# A nanobody against a Nocardiopsis NTP pyrophosphatase

The target was an NTP pyrophosphatase (non-canonical NTP hydrolase) from Nocardiopsis, or possibly one domain of it.

Target sequence: MPNPDTPTPEVVAELFARMGIDDQGPRECIAFLAEEVGELAKATRTGDLPGVAEEIGDVGILLHRIALLHGIDLDEAVRAKADLRRARYDAEHAEG

The site lay mostly on helices, where nonpolar residues (Leu15, Met19, Phe32, Ile61, Leu62) adjoined acidic ones (Glu35, Glu36, Glu39, Glu54, Glu55, Asp58). A loop from Gly20 to Gln24 completed it.

Starting nanobody: QVQLVESGGGLVQAGGSLRLSCAASESIFSFYYMGWFRQAPGPEREFVATISISDGTTYYRNSVKGRFTISRDNAKNTVYLQMNNMKPEDTAVYYCAASRRLSGLWPESYQYWGQGTQVTVSS

Computed backbone of the complex, before any changes:
């Protein structure tokens, strides 16, 4: 029963430590992420809604882990990238 | 009907070695992963080691890395766990598991489980 206010990176770090797999490096975690994306794709294609939710969770856990291993805040990175893409779109489609 | 049968468990002195075997009732190439989990007194089966059947890549729990080696014999449809320099904290029931899912990290990804073999390490 994790506290819902606990930041996701902390939840993920604790999970990996508890399972004894926190020494898996970025290359191992990228391989695991690719596998979970494959499972998500299969669940989506077959209309398995409980499976989609399950695999979205696993993908999220592994993406957060990879970010942690590189010292990156995932939410910050996503927001910064979205801002850049929005600004680029607006500049390219400015009224002429 | 997939069956996994563990053998090789027993009593060993601290610092000693044991080799566990897991024989599958069908070709192991029908699985993406085979691995070992263990359960000491407590609620959860704990990951020990897994091997990707397609390319032979191995993954280990931190606390067994360098002491335990997972391997396979494709012709015998058997996976092994060589356990060296054993410690009292390695005492547990060891379970062989196999998965037809691409995911090998989580216990929930494994559909087939053996009945378990007891390993006891005396100090």
């Amino acid at each position: 029963m994790p506290n819902p206010d606990t930041p996701t990176p902390e939840v993920v770090a604790e999970l990996f430590a508890r399972m004894g797999i926190d020494d898996q490096g970025p290359r191992e975690c990228i391989a695991f992420l690719a596998e979970e994306v494959g499972e998500l794709a299969k669940a989506t294609r077959t209309g398995d809604l409980p499976g989609v939710a399950e695999e979205i969770g696993d993908v999220g856990i592994l993406l957060h882990r990879i970010a942690l291993l590189h010292g990156i805040d995932l939410d910050e990175a996503v927001r910064a990238k979205a801002d850049l893409r929005r600004a680029r779109y607006d500049a390219e489609h400015a009224e002429g | 009907q997939v069956q996994l049968v563990e053998s090789g468990g027993g009593l060993v002195q601290a610092g000693g070695s044991l080799r566990l075997s897991c024989a599958a009732s069908e070709s192991i190439f029908s699985f993406y992963y085979m691995g070992w989990f263990r359960q000491a007194p407590g609620p959860e089966r704990e990951f020990v080691a897994t091997i990707s059947i397609s390319d032979g890549t191995t993954y280990y729990r931190n606390s067994v890395k360098g002491r335990f080696t997972i391997s396979r014999d494709n012709a015998k449809n058997t996976v092994y766990l060589q356990m060296n320099n054993m410690k009292p904290e390695d005492t547990a029931v060891y379970y062989c598991a196999a998965s037809r899912r691409l995911s090998g990290l989580w216990p929930e990804s494994y559909q087939y489980w053996g009945q378990g073999t007891q390993v006891t390490v005396s100090s």

Nanobody residues are numbered sequentially, without an antibody numbering scheme. All structures and outcomes here were computed rather than measured. Each trial mutated the best design so far, called the parent.

## The CDR3 loop and its neighbors

Trial 1 combined Tyr59→Phe in CDR2 with Leu102→Asn and Trp106→Tyr in CDR3. Tyr59 had rested on the target's Glu28 and Phe32, and Leu102 on Glu35 and Glu39. Trp106 had lain against Leu15, Phe16, Met19, Asp58 and Ile61 and hydrogen-bonded to Glu36. The variant scored below the parent, with no reliable binding pose. Lost nonpolar surface may have contributed, but no single mutation could be blamed.

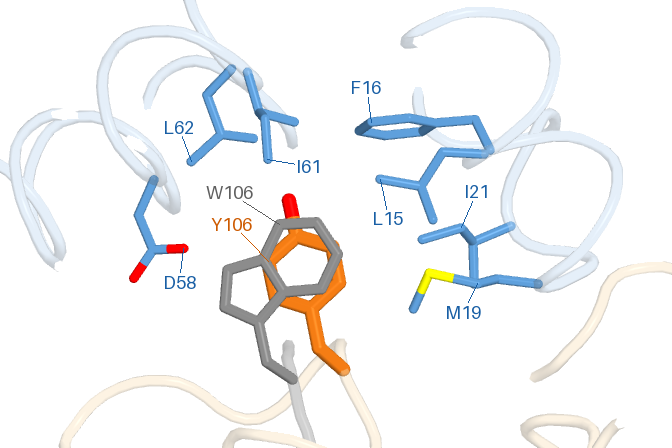
Trp106→Tyr near the target's Leu15, Phe16, Met19 and Asp58, with the old side chain gray, the new one orange and target residues blue. Here and below, any dashes link polar atoms that lie close in one sampled model; the discussion ignores those that don't recur across predictions.

Trial 2 made Ser103→Lys and Gly104→Ile in CDR3. The serine had hydrogen-bonded to the target's Glu36, and the glycine had just grazed Glu35. This pair scored below the parent and could not be placed with confidence. Although lysine complements an acidic surface, the larger side chains may have crowded the loop.

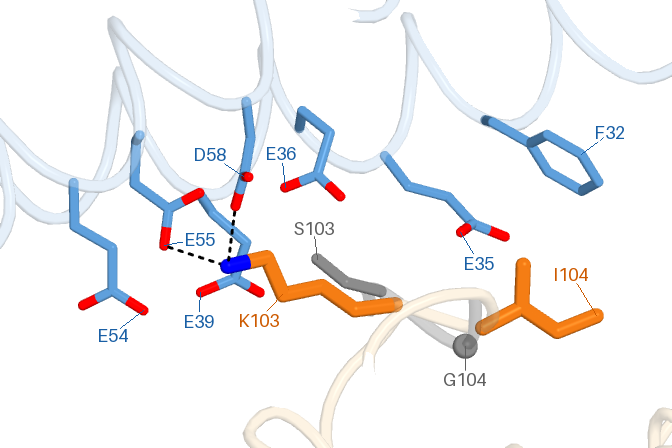
Ser103→Lys and Gly104→Ile near the target's Phe32, Glu35, Glu36 and Glu39.

In trial 3, Tyr33→Phe removed the hydroxyl from a CDR1 residue that both touched and hydrogen-bonded to the target's Glu35. The result scored below the parent, and its pose was uncertain. Since the ring remained, the hydroxyl's bond to the glutamate was probably what mattered.

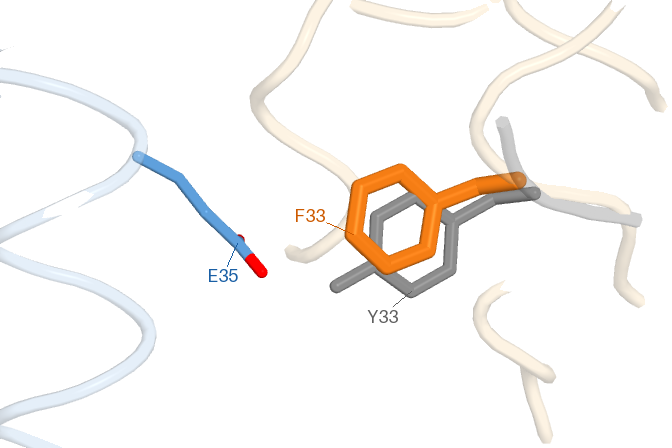
Tyr33→Phe beside the target's Glu35.

Trial 4 joined Tyr59→Phe with Ser103→Gly and Leu105→Ala. Besides altering the ring against the target's Glu28 and Phe32, it removed the serine bonded to Glu36 and shortened a CDR3 leucine lying on Ile21 and Phe32. It scored below the parent, with no dependable pose. Either polar or nonpolar losses could have been responsible.

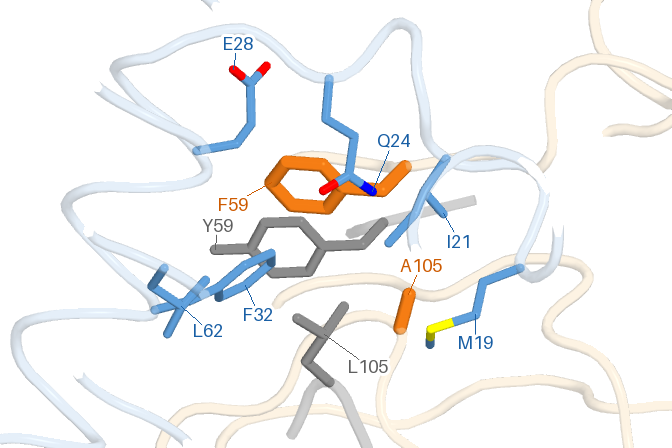
Leu105→Ala and Tyr59→Phe near the target's Ile21, Glu28, Phe32 and Leu62.

Trial 5 paired Tyr59→Met, again at the contact with the target's Glu28 and Phe32, with Ser109→Arg at a CDR3 position that had no lasting contact. The design scored above the parent and replaced it. Met59 lay against Gln24 and Phe32, while Arg109 formed salt bridges with Glu36, Glu54, Glu55 and Asp58. The nanobody's Ser103 gained a backbone hydrogen bond to Glu39, and its Tyr60 lost one to Gln24. A positive charge amid these carboxylates was a plausible source of the gain, though the mutations were not tested separately.

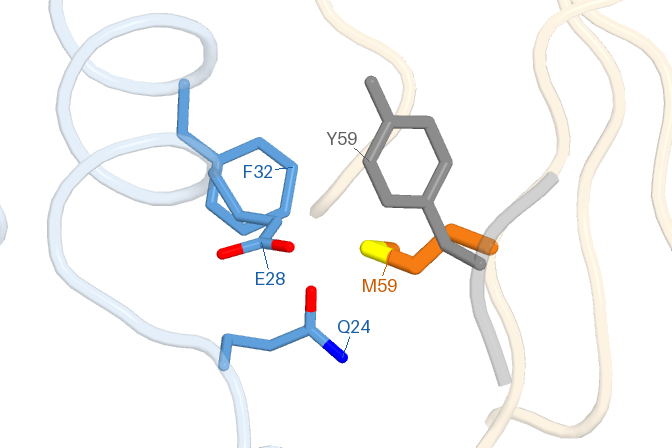
Tyr59→Met near the target's Gln24, Glu28 and Phe32.

Trial 6 tested Trp106→Arg, replacing the ring that contacted the target's Leu15, Met19, Asp58 and Ile61 and bonded to Glu36. The variant scored far below the parent and yielded no trustworthy pose. Despite the nearby acids, a flexible, charged side chain was probably a poor substitute for an aromatic ring in this partly nonpolar pocket.

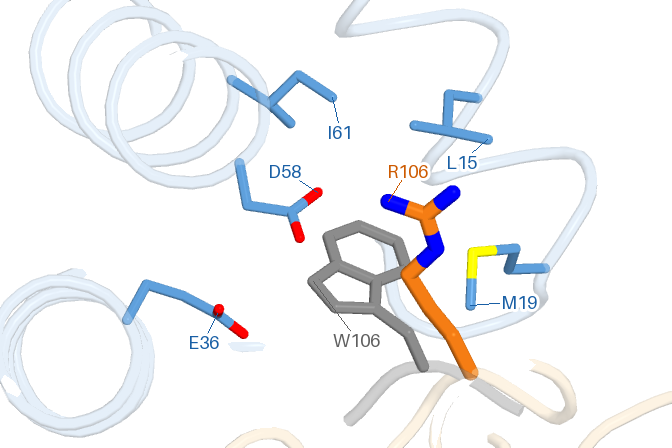
Trp106→Arg, laid onto the parent's pose, near the target's Leu15, Met19, Glu36, Asp58 and Ile61.

Trial 7 introduced Ser99→Thr at a CDR3 position without steady target contact. It scored above the parent and was carried forward. Thr99 made no steady contact either, and the nanobody's Arg109 lost its salt bridge to Glu54, so the contacts did not explain the gain.

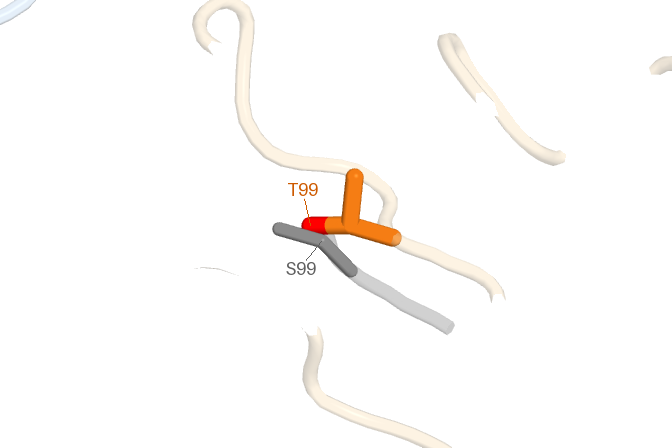
Ser99→Thr, with no target residue close enough to draw.

## Contacts around the target's Phe32 and Glu39

In trial 8, Met59→Gln changed the residue resting on the target's Gln24 and Phe32. This variant scored below the parent. Gln59 still touched Phe32 and now hydrogen-bonded to Gln24. The new bond apparently did not repay the cost of putting a polar amide, which water solvates well, against an aromatic ring.

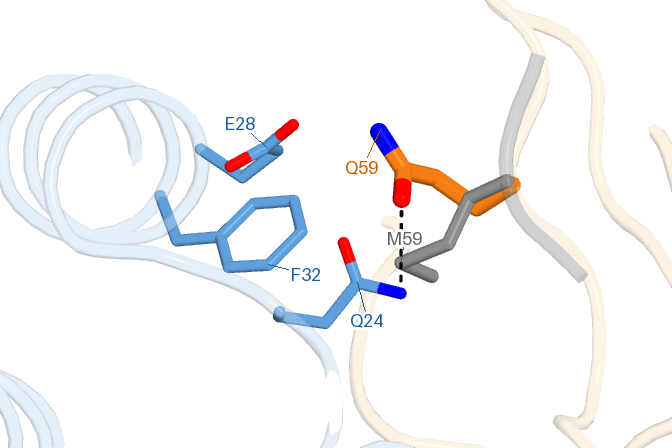
Met59→Gln near the target's Gln24, Glu28 and Phe32.

Trial 9 made Leu102→Ile. In this parent, the leucine touched the target's Gly38 and hydrogen-bonded to Glu39 through its backbone. The isoleucine design scored above the parent and took its place. Both interactions survived, and Ile102 and its neighbor Ser103 each now packed against Glu39. Branching closer to the backbone may have fitted the helix surface better.

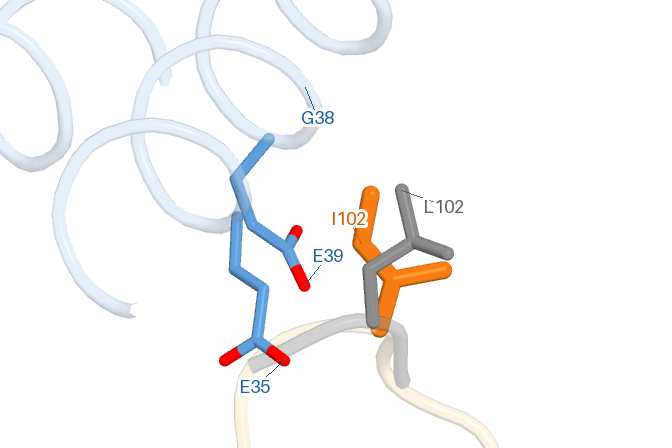
Leu102→Ile beside the target's Glu35, Gly38 and Glu39.

Trial 10 combined the reversions Met59→Tyr and Ile102→Leu with Arg109→Glu. Met59 had touched the target's Gln24 and Phe32, Ile102 had touched Gly38 and Glu39, and Arg109 had bridged to Glu36, Glu55 and Asp58. Together they scored far below the parent. Tyr59 retained only Phe32, Leu102 kept the isoleucine's contacts, and Glu109 faced the same acids with a like charge. The nanobody's Ser103 traded its Glu39 contacts for one with Glu35, and Trp106 lost its bond to Glu36. Charge repulsion was the likeliest cause, although the reversions may have added to it.

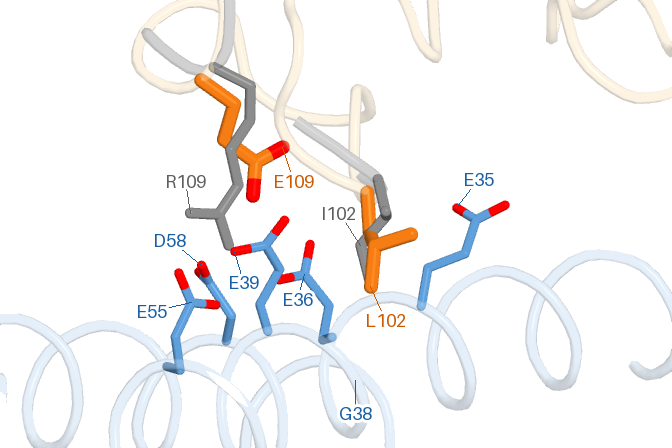
Arg109→Glu and Ile102→Leu near the target's Glu36, Gly38, Glu39, Glu55 and Asp58.

In trial 11, Leu105→Ser replaced a side chain now nestled against the target's Phe32 and Leu62. The design scored far below the parent, and no convincing pose emerged. A small polar residue presumably left this hydrophobic patch unfilled, consistent with trial 4, which had included alanine here.

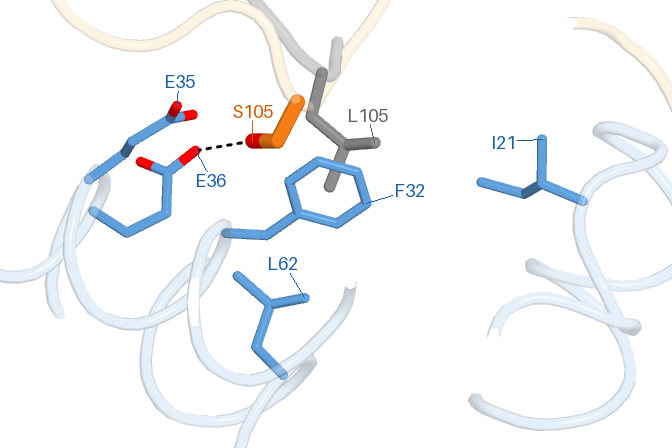
Leu105→Ser near the target's Ile21, Phe32 and Leu62.

## The periphery and the Met19 pocket

Trial 12 tested Gln111→Ala in CDR3, where the glutamine had no persistent target contact. The variant scored about level with the parent, which was retained. Alanine made no such contact either, suggesting that this side chain mattered little.

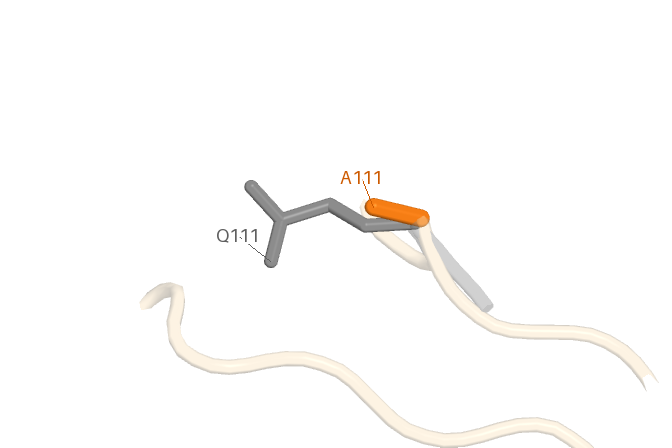
Gln111→Ala, with no target residue within drawing range.

Trial 13 made Phe29→Ser at a CDR1 position that did not steadily touch the target. Its score was much like the parent's, and it was not kept. Serine also stayed clear, so losing the ring probably cost the interface nothing.

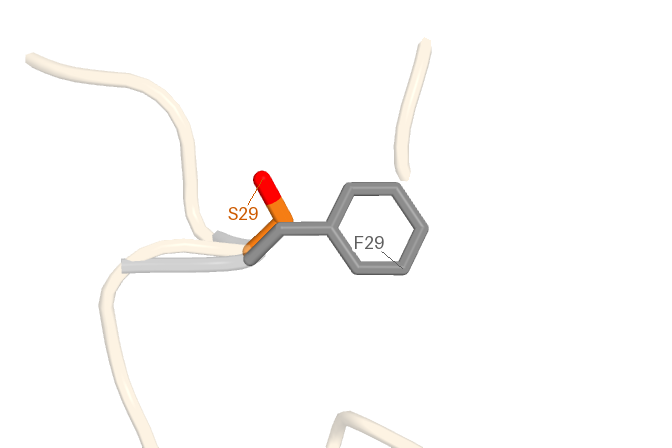
Phe29→Ser, with no target residue near enough to show.

Trial 14 brought together Trp106→Phe, Pro107→Ile and Gln111→Ala. The tryptophan had contacted the target's Leu15, Met19, Ile61 and Leu62 and hydrogen-bonded to Glu36 and Asp58; the other two residues had no steady contacts. The combination scored above the parent, and all three mutations were carried forward. Phe106 packed against Met19, Glu36, Asp58 and Leu62 without those hydrogen bonds, while Ile107 and Ala111 stayed off the target. The nanobody's Leu105 gained contact with Met19, and Ser103 with Glu35. Because Gln111→Ala alone had been neutral, the smaller ring, the removal of proline, or both probably let the loop settle better.

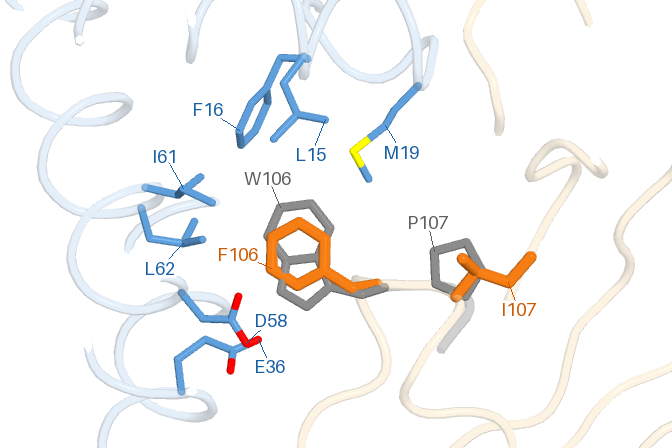
Trp106→Phe and Pro107→Ile near the target's Leu15, Met19, Glu36, Asp58 and Leu62.

Trial 15 then made Phe106→Leu, changing the residue set against the target's Met19, Glu36, Asp58 and Leu62. Leucine scored far below the parent and gave no reliable pose. Hydrophobicity alone seemed insufficient, and the pocket probably needed the breadth of an aromatic ring.

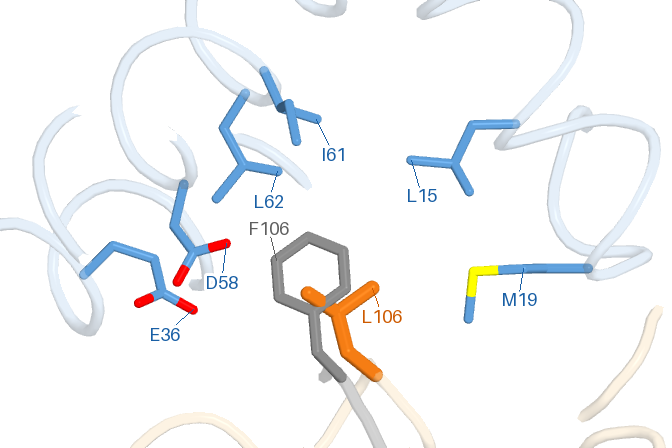
Phe106→Leu near the target's Met19, Glu36, Asp58 and Leu62.

## Around the target's Glu35

In trial 16, Ser52→Arg lengthened a CDR2 residue that had no regular target contact. The score was essentially unchanged, and the parent stood. Arg52 did form a salt bridge with the target's Glu35, but the costs of desolvating and ordering the side chain may have cancelled its benefit.

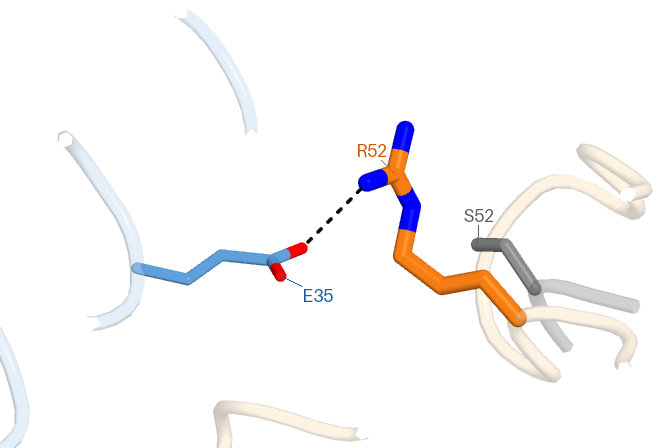
Ser52→Arg beside the target's Glu35.

Trial 17 combined Tyr33→Asn, Gly104→Asn and Arg109→Tyr. Tyr33 had bonded to the target's Glu35, Gly104 had brushed it, and Arg109 had bridged to Glu36, Glu55 and Asp58 while touching Glu39. The variant scored far below the parent, and its pose shifted. Asn33 had no steady contact, Asn104 only skimmed Phe32, and Tyr109 offered just a hydrogen bond to Glu36. Despite some new packing elsewhere, the nanobody's Arg101 lost its salt bridges to Glu39 and Glu55, and Arg61 its bond to the Arg18 backbone. Weaker pairing with the acidic surface probably contributed, though the mutations' shares could not be separated.

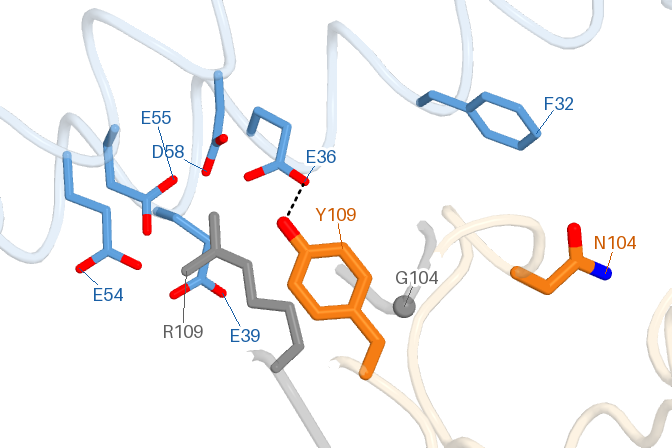
Arg109→Tyr and Gly104→Asn near the target's Phe32, Glu36, Glu39, Glu55 and Asp58.

Trial 18 made Tyr32→Asn in CDR1, at a residue with no sustained target contact. This design scored above the parent and succeeded it. Asn32 also stayed off the target, while the nanobody's Ile102 gained contact with Glu35 and Ser103 stopped packing on Glu39. The effect may have been indirect, as these small shifts gave no clear explanation.

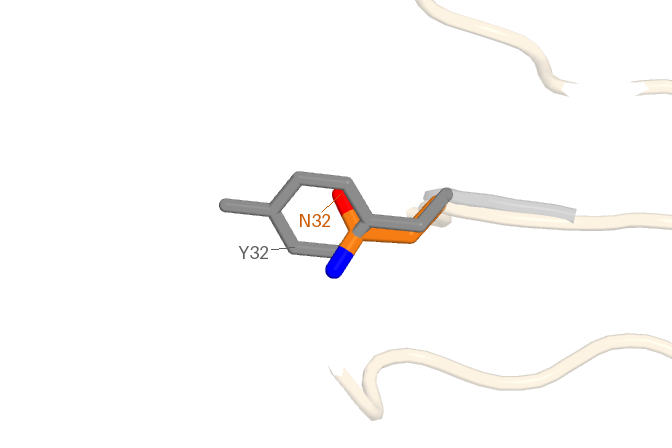
Tyr32→Asn, with no target residue close enough to appear.

In trial 19, Ile102→Gly removed a side chain spanning the target's Glu35, Gly38 and Glu39. It scored far below the parent. Gly102 kept the backbone hydrogen bond to Glu39 but none of the packing. The nanobody's Arg101 switched its salt bridge from Glu39 to Glu54, and Ser103 lost its Glu35 contact and backbone bond to Glu39; Ser103 and Tyr33 now touched Phe32. The isoleucine had probably both covered the helix and held the loop in position.

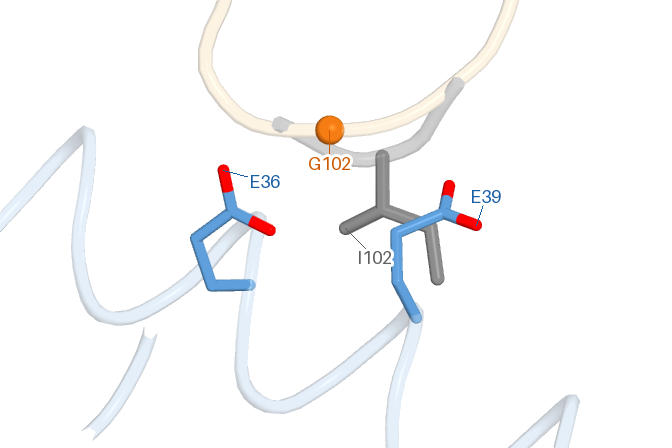
Ile102→Gly near the target's Glu36 and Glu39, with the parent laid onto the variant's pose.

## The assembled interface

The best design came from trial 18. It scored far above the starting nanobody and had a confidently predicted interface. It carried Tyr32→Asn, Tyr59→Met, Ser99→Thr, Leu102→Ile, Trp106→Phe, Pro107→Ile, Ser109→Arg and Gln111→Ala.

Final sequence: QVQLVESGGGLVQAGGSLRLSCAASESIFSFNYMGWFRQAPGPEREFVATISISDGTTMYRNSVKGRFTISRDNAKNTVYLQMNNMKPEDTAVYYCAATRRISGLFIERYAYWGQGTQVTVSS

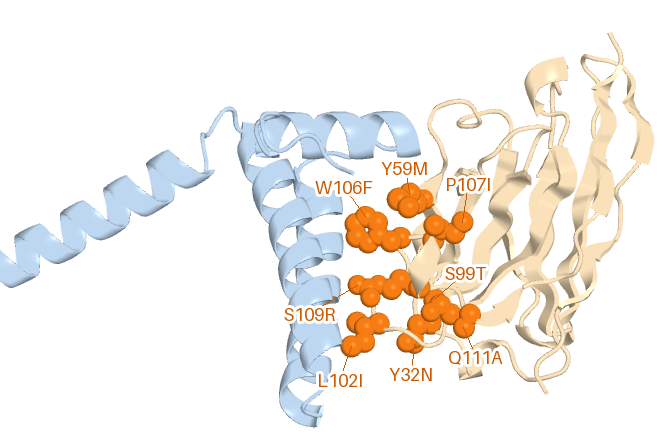
The whole final complex, with the target pale blue, the nanobody pale orange and side chains that differ from the start as orange spheres.

The predictions favored a nonpolar center in CDR3: aromatic Phe106 against the target's Met19 and Leu62, Leu105 against Met19, Phe32 and Leu62, and branched Ile102 along the helix from Glu35 to Glu39. In CDR2, methionine at 59 was preferred to glutamine beside the target's Phe32.

Around that center, the predictions favored partners for the target's acids: Arg109 for Glu36, Glu55 and Asp58, Arg101 for Glu39 and Glu55, the Tyr33 hydroxyl for Glu35, and Ser103 for Glu36. The framework residues Phe47, Arg61, Asn62 and Lys65 held the target from Met19 to Asp23, although they, like Arg101, were never varied.

The predictions disfavored arginine or leucine at 106, serine at 105, glycine at 102 and phenylalanine at 33. On evidence from combined mutations only, they also argued against acidic or neutral replacements for Arg109 and against bulk at 103 and 104. An added hydrogen bond or salt bridge did not by itself improve predicted binding, whereas Thr99 and Asn32 helped without steadily touching the target.